Substitutions in a minibinder directed at structural protein P5

The starting design was a 67-residue minibinder of four helices, modelled in complex with structural protein P5. Nothing was measured at the bench: every structure and outcome described here was computed.

Target sequence: MDLRNKSKIRGLRNNNPGNLEKRTTPWQGKVPHTQNTDGRFEQFETIEYGLRALMINARTLIQRGKNTLEKLIYTWAPPSENNSKNYADYVAKQTNIPKTQILEARHLTPSFFITLAKAITAMENGEQSLNLIPHSSFEQAQKLMSTSLFTLEKKKE

Starting design: MDFERMTLNQIARAFMEFFKAGQSDEFKRRMRKAFGKGGEFYVDNLNELEKQFAKAAAAGKLDDLFN

The binder met the target in two neighbouring regions. Its N-terminal loop paired backbone to backbone, through Glu4 and Met6, with target Arg106 and Ala105, while binder Phe35 and Tyr42 lay against the same alanine. Its third helix ran along target residues 146 to 152. There, binder Leu8, Ile11, Leu46 and Leu49 helped enclose target Phe150, and the C-terminal Leu65 and Phe66 covered target Leu152. Each variant was compared with the baseline, meaning the best design up to that point.

1. M6R with E48Y gave a large predicted loss. In the baseline, the backbone of binder Met6 was hydrogen-bonded to target Ala105, and Glu48 in helix 3 rested against target Thr147. The variant could not be placed reliably on the target, and the effect of the new charge in the loop could not be separated from that of the new aromatic ring.

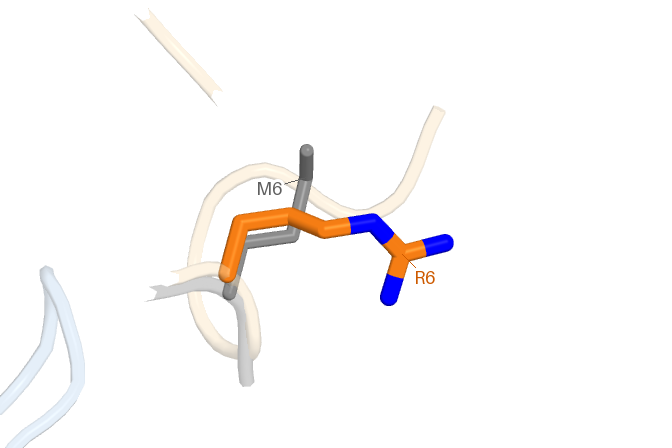
M6R is shown with the old side chain in gray and the new in orange; target residues, blue in these close-ups, are too distant to be drawn here. The close-ups each come from a single predicted structure, whose polar contacts are dashed; some don't hold up in repeat predictions, and the text doesn't count them.

2. The variant carrying E48R and Q52I was far inferior by the score. These helix 3 positions had touched target Thr147 and Leu152, respectively, and no dependable binding mode emerged after the change. One substitution reversed a charge and the other put a β-branched residue into a helix; either could have contributed.

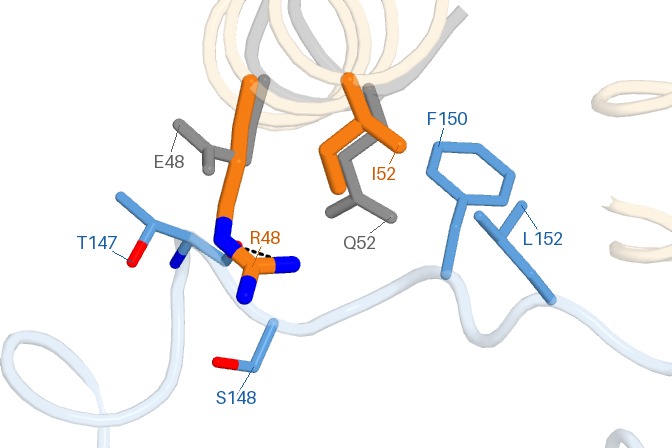
E48R and Q52I are shown with target Thr147, Ser148, Phe150 and Leu152.

3. T7S was expected to reduce affinity sharply. Binder Thr7, in the loop just before helix 1, only grazed target Ile102 and Leu103, and serine made no persistent contact. So marginal a contact hardly explained the size of the loss. The missing methyl group may have helped set the shape of the loop.

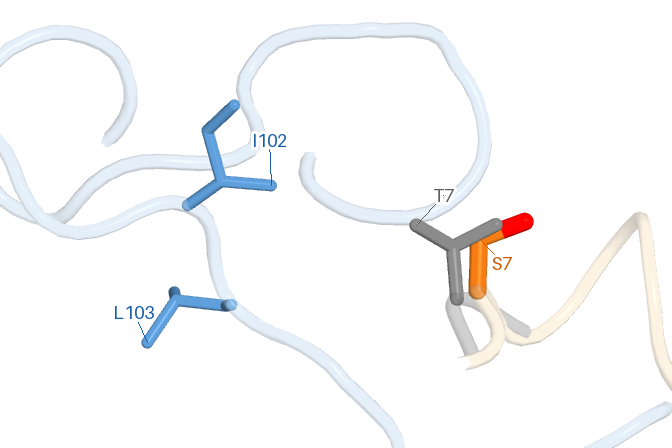
T7S is shown beside target Ile102 and Leu103.

4. With L65K, predicted affinity fell steeply. Like the leucine it replaced in helix 4, the lysine lay against target Leu152. It also formed a main-chain hydrogen bond with target Lys154, and binder Leu49 reached target Thr151. The added contacts did not account for the result, which may have reflected the cost of placing a charge among nonpolar side chains.

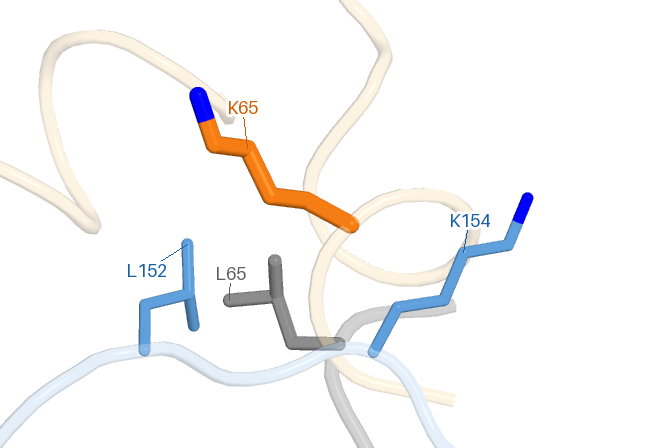
L65K is shown with target Leu152 and Lys154.

5. Combining E4W and I11Q produced a variant predicted to bind much more weakly. Binder Glu4 had paired with the backbone of target Arg106 and rested against that residue, while Ile11 in helix 1 had touched target Phe150. The new complex was too uncertain to interpret. Losing an acid near the arginine and putting an amide beside the phenyl ring were both plausible costs.

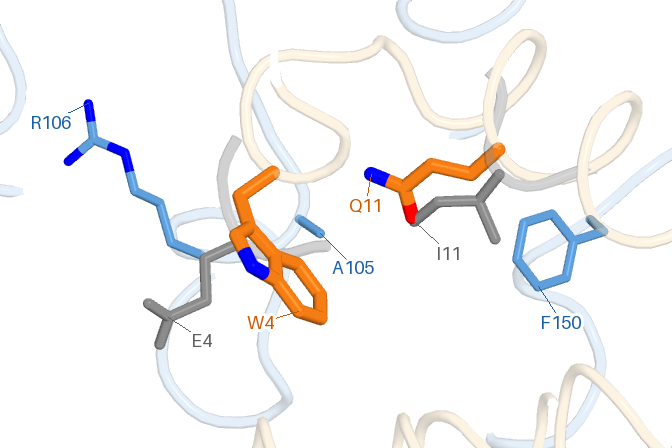
E4W and I11Q are superimposed on the baseline pose, with target Ala105, Arg106 and Phe150.

6. F41H with N45G gave a predicted gain. In helix 3, binder Phe41 had lain against target Thr109, Pro110 and Leu149. Histidine kept those contacts, reached target Phe113 and Ser146, and hydrogen-bonded to target Gln142, Ser146 and the backbone of Leu108. Its ring nitrogens appeared to suit a site with polar partners that phenylalanine could not use. Binder Asn45 had bonded to the target backbone at Ser146, Ser148 and Leu149, whereas glycine made only a main-chain bond to Ser146, perhaps letting the helix sit closer. Elsewhere, binder Asp44 gained contact with target Ser146, while binder Arg5 and Tyr42 parted from target Glu104 and Phe150, respectively. Neither substitution could be credited alone, and both entered the baseline.

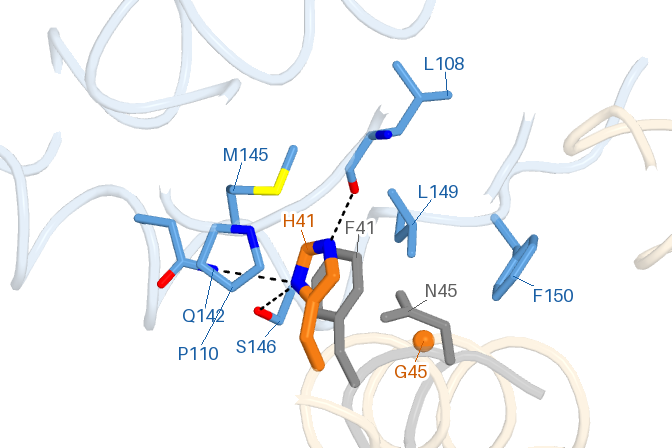
F41H and N45G are shown among target Leu108, Pro110, Gln142, Met145, Ser146, Leu149 and Phe150.

7. Y42L together with L46M was expected to reduce affinity greatly. In helix 3, binder Tyr42 had hydrogen-bonded to the backbone of target Ala105 and touched target Leu149, bridging the two regions of the site, and binder Leu46 had met target Phe150. No trustworthy placement was obtained. A leucine side chain cannot make the tyrosine's hydrogen bond, a likely cost, although the more flexible methionine may have shared responsibility.

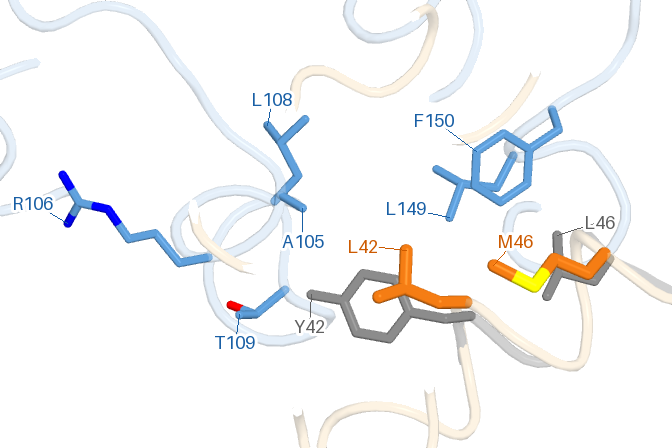
Y42L and L46M are shown with target Ala105, Arg106, Leu108, Thr109, Leu149 and Phe150.

8. Predicted affinity rose with D44E. Both acids lay against target Ser146 from helix 3, but in the variant binder Tyr42 regained its contact with target Phe150. Glutamate keeps the charge, reaches farther and favors a helix more than aspartate does, so the benefit may have come from a better-seated helix. The substitution was carried forward.

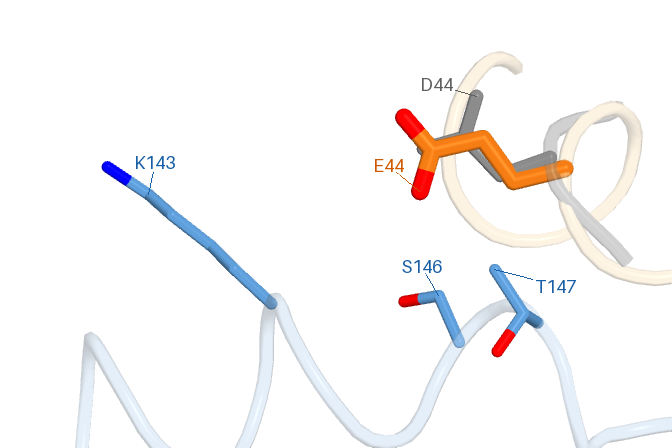
D44E is shown near target Lys143, Ser146 and Thr147.

9. The pair L8W and Q52I was far inferior to the baseline by the score. Binder Leu8, in helix 1, had fitted among target Arg59, Leu108, Leu149 and Phe150, and binder Gln52 had touched target Leu152 and hydrogen-bonded to its backbone. The variant's position on the target was unresolved. Tryptophan may have overfilled the leucine's space, and isoleucine had no amide with which to keep the bond.

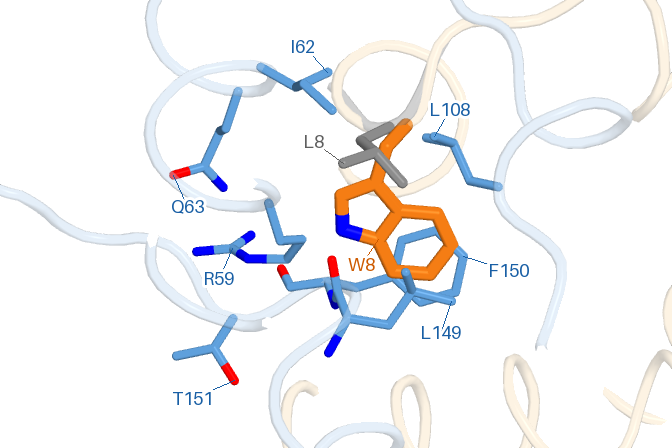
L8W is superimposed on the baseline pose, with target residues including Arg59, Leu108, Leu149 and Phe150.

10. A variant with F35M and G38D was predicted to bind more tightly. Methionine in helix 2 preserved the phenylalanine's contact with target Ala105. In the following loop, binder Gly38 had made no lasting contact, whereas aspartate rested against target Pro110. The wider footprint or the more adaptable nonpolar side chain could have helped, but their shares were not separated. Both were retained in the baseline.

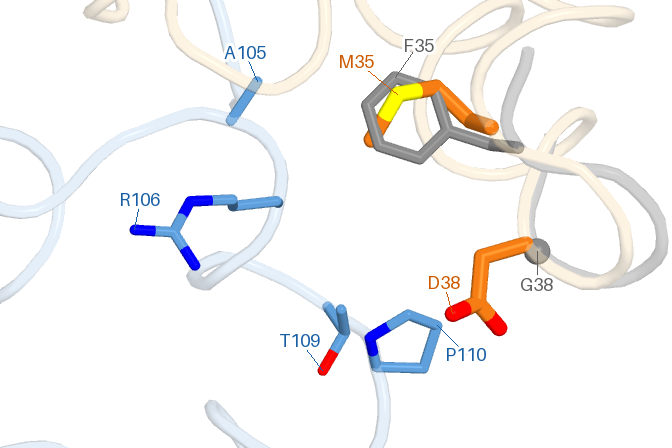
F35M and G38D are shown with target Ala105, Arg106, Thr109 and Pro110.

11. G45W with Q52Y brought a predicted loss. Binder position 45 gave up its main-chain bond to target Ser146, and the indole lay instead against target Arg59 and Gln63. Binder Tyr52 still touched target Leu152 but lacked the glutamine's hydrogen bond. Binder Leu8 exchanged target Leu149 and Phe150 for Gln63, and binder Glu4 no longer rested on target Arg106, suggesting that the added bulk had shifted the interface.

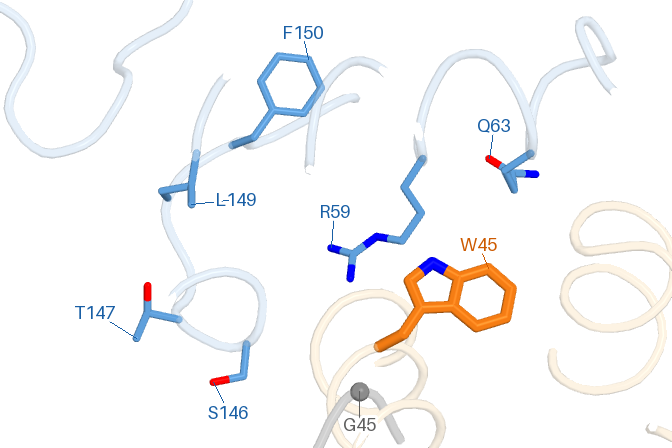
G45W is shown among target Arg59, Gln63, Ser146, Thr147, Leu149 and Phe150.

12. When R5S and E44N were combined, predicted affinity fell. Binder Arg5 had lain against target Arg106 despite their like charges, whereas serine merely brushed target Glu104. Binder Asn44 only skimmed target Ser146 and Thr147, where glutamate had rested on the serine. Binder Asn9 gained a hydrogen bond to target Gln63, but binder Glu4 traded its main-chain pairing with target Arg106 for a different bond to that residue, and binder Met35 and Tyr42 lost target Ala105 and Phe150, respectively. Looser packing apparently outweighed any relief of charge repulsion.

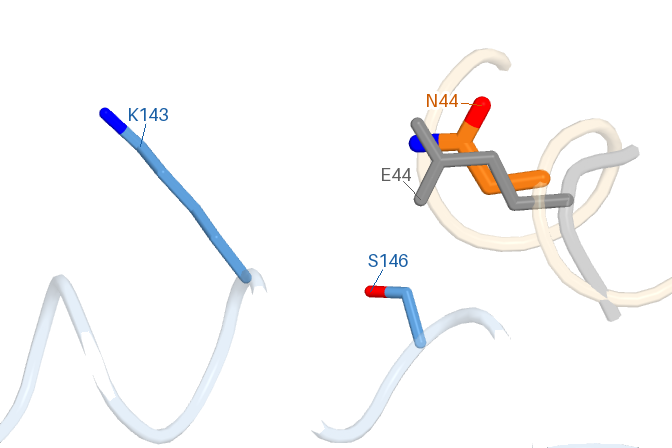
E44N is shown beside target Lys143 and Ser146.

13. L8W alone caused a large predicted loss. The leucine's fit among target Arg59, Leu108, Leu149 and Phe150 gave way to a complex with no reliable arrangement, consistent with a pocket too small for an indole. This substitution was therefore enough to account for variant 9, although that did not show Q52I to be harmless.

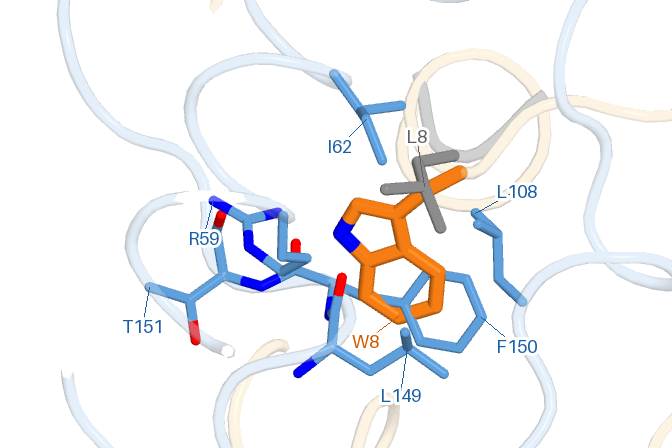
L8W is overlaid on the baseline pose, with target Arg59, Ile62, Leu108, Leu149, Phe150 and Thr151.

14. D38W with L49W was expected to reduce affinity severely. Binder Trp38 kept the loop's contact with target Pro110 and added Thr109. In helix 3, Leu49 had spanned target Phe150 and Leu152, but tryptophan met only the former. Binder Glu4 and Leu8 lost their packing against target Arg106 and Leu149, respectively, and binder Asn9 lost its bond to the backbone of target Gln63. One or both large rings seemed to have disturbed the fit well beyond their own positions.

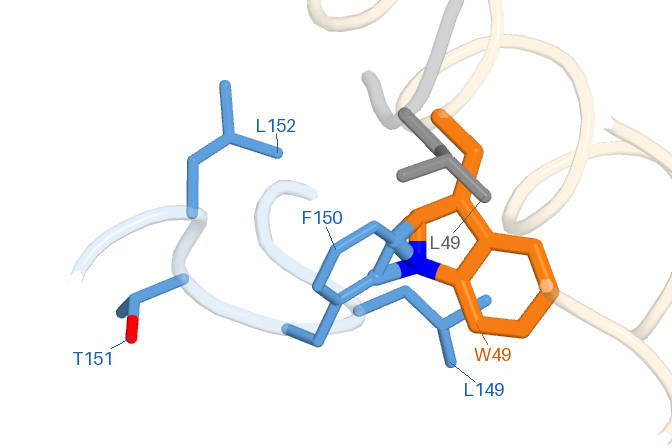
L49W is shown with target Leu149, Phe150, Thr151 and Leu152.

15. The M35Q variant was predicted to bind far more weakly. Binder Met35 had covered target Ala105, and with glutamine the binder could not be positioned with any certainty. Because phenylalanine and methionine had both been accommodated, and glutamine is close to methionine in size, polarity was the likelier cause.

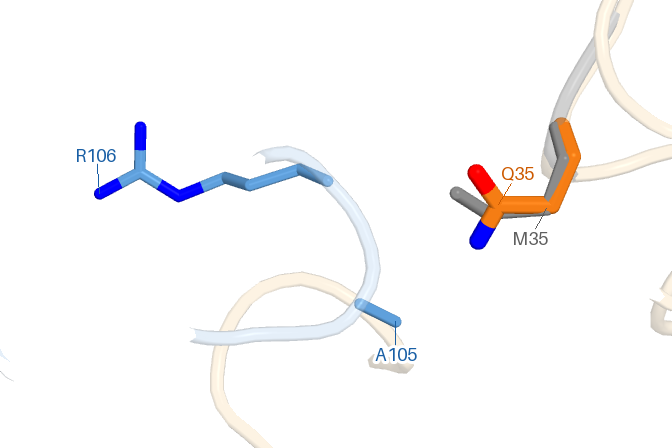
M35Q is superimposed on the baseline pose, with target Ala105 and Arg106.

16. M6F was far inferior by the score. Binder Met6 had engaged target Ala105 only through its backbone, and the variant yielded no credible binding geometry, so the contacts left the loss unexplained. Together with variant 1, the result suggested that the slender, nonpolar methionine helped hold the binder's own loop in place.

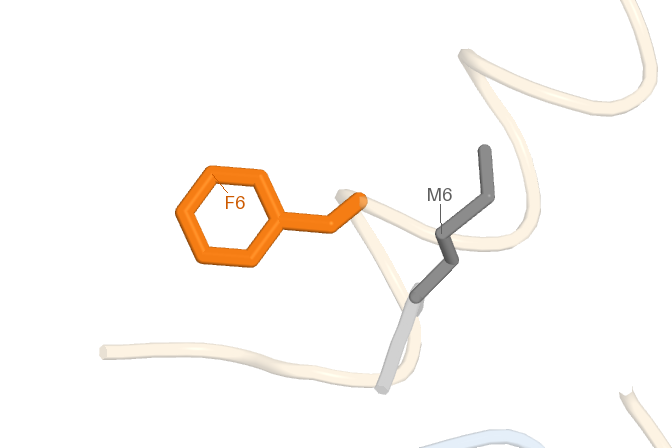
M6F is overlaid on the baseline pose, with no target residue near enough to be drawn.

The best design was variant 10, which carried F35M, G38D, F41H, D44E and N45G. It was far superior to the starting design by the score, and its interface was predicted with confidence.

Final design: MDFERMTLNQIARAFMEFFKAGQSDEFKRRMRKAMGKDGEHYVEGLNELEKQFAKAAAAGKLDDLFN

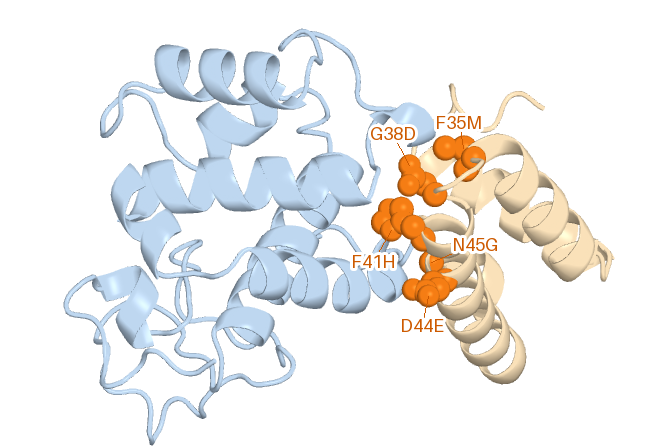
The whole final complex is shown with the target in pale blue, the binder in pale orange and the side chains that differ from the start as orange spheres.

Overall, the predictions favored a binder that surrounded target Phe150 and Leu152 with nonpolar side chains of moderate size: leucine at binder positions 8, 46, 49 and 65, and isoleucine at 11. Around target Ala105 and Arg106, they favored an unaltered N-terminal loop for backbone pairing, including Met6 and Thr7, together with a nonpolar residue at binder position 35 and a hydrogen-bonding tyrosine at 42. Near target Pro110, Gln142 and Ser146, the preferred binder had His41 together with Gly45, glutamate at 44, and Asp38, which was introduced alongside Met35.

The clearest things to avoid, each isolated by a single substitution, were tryptophan at binder position 8, lysine at 65, glutamine at 35, phenylalanine at 6 and serine at 7. Paired substitutions argued more tentatively against large rings at 45 and 49 and against replacing Tyr42, Glu48 or Gln52. In these models, a better binder added hydrogen bonds where the target offered partners, while keeping its hydrophobic contacts nonpolar and uncrowded.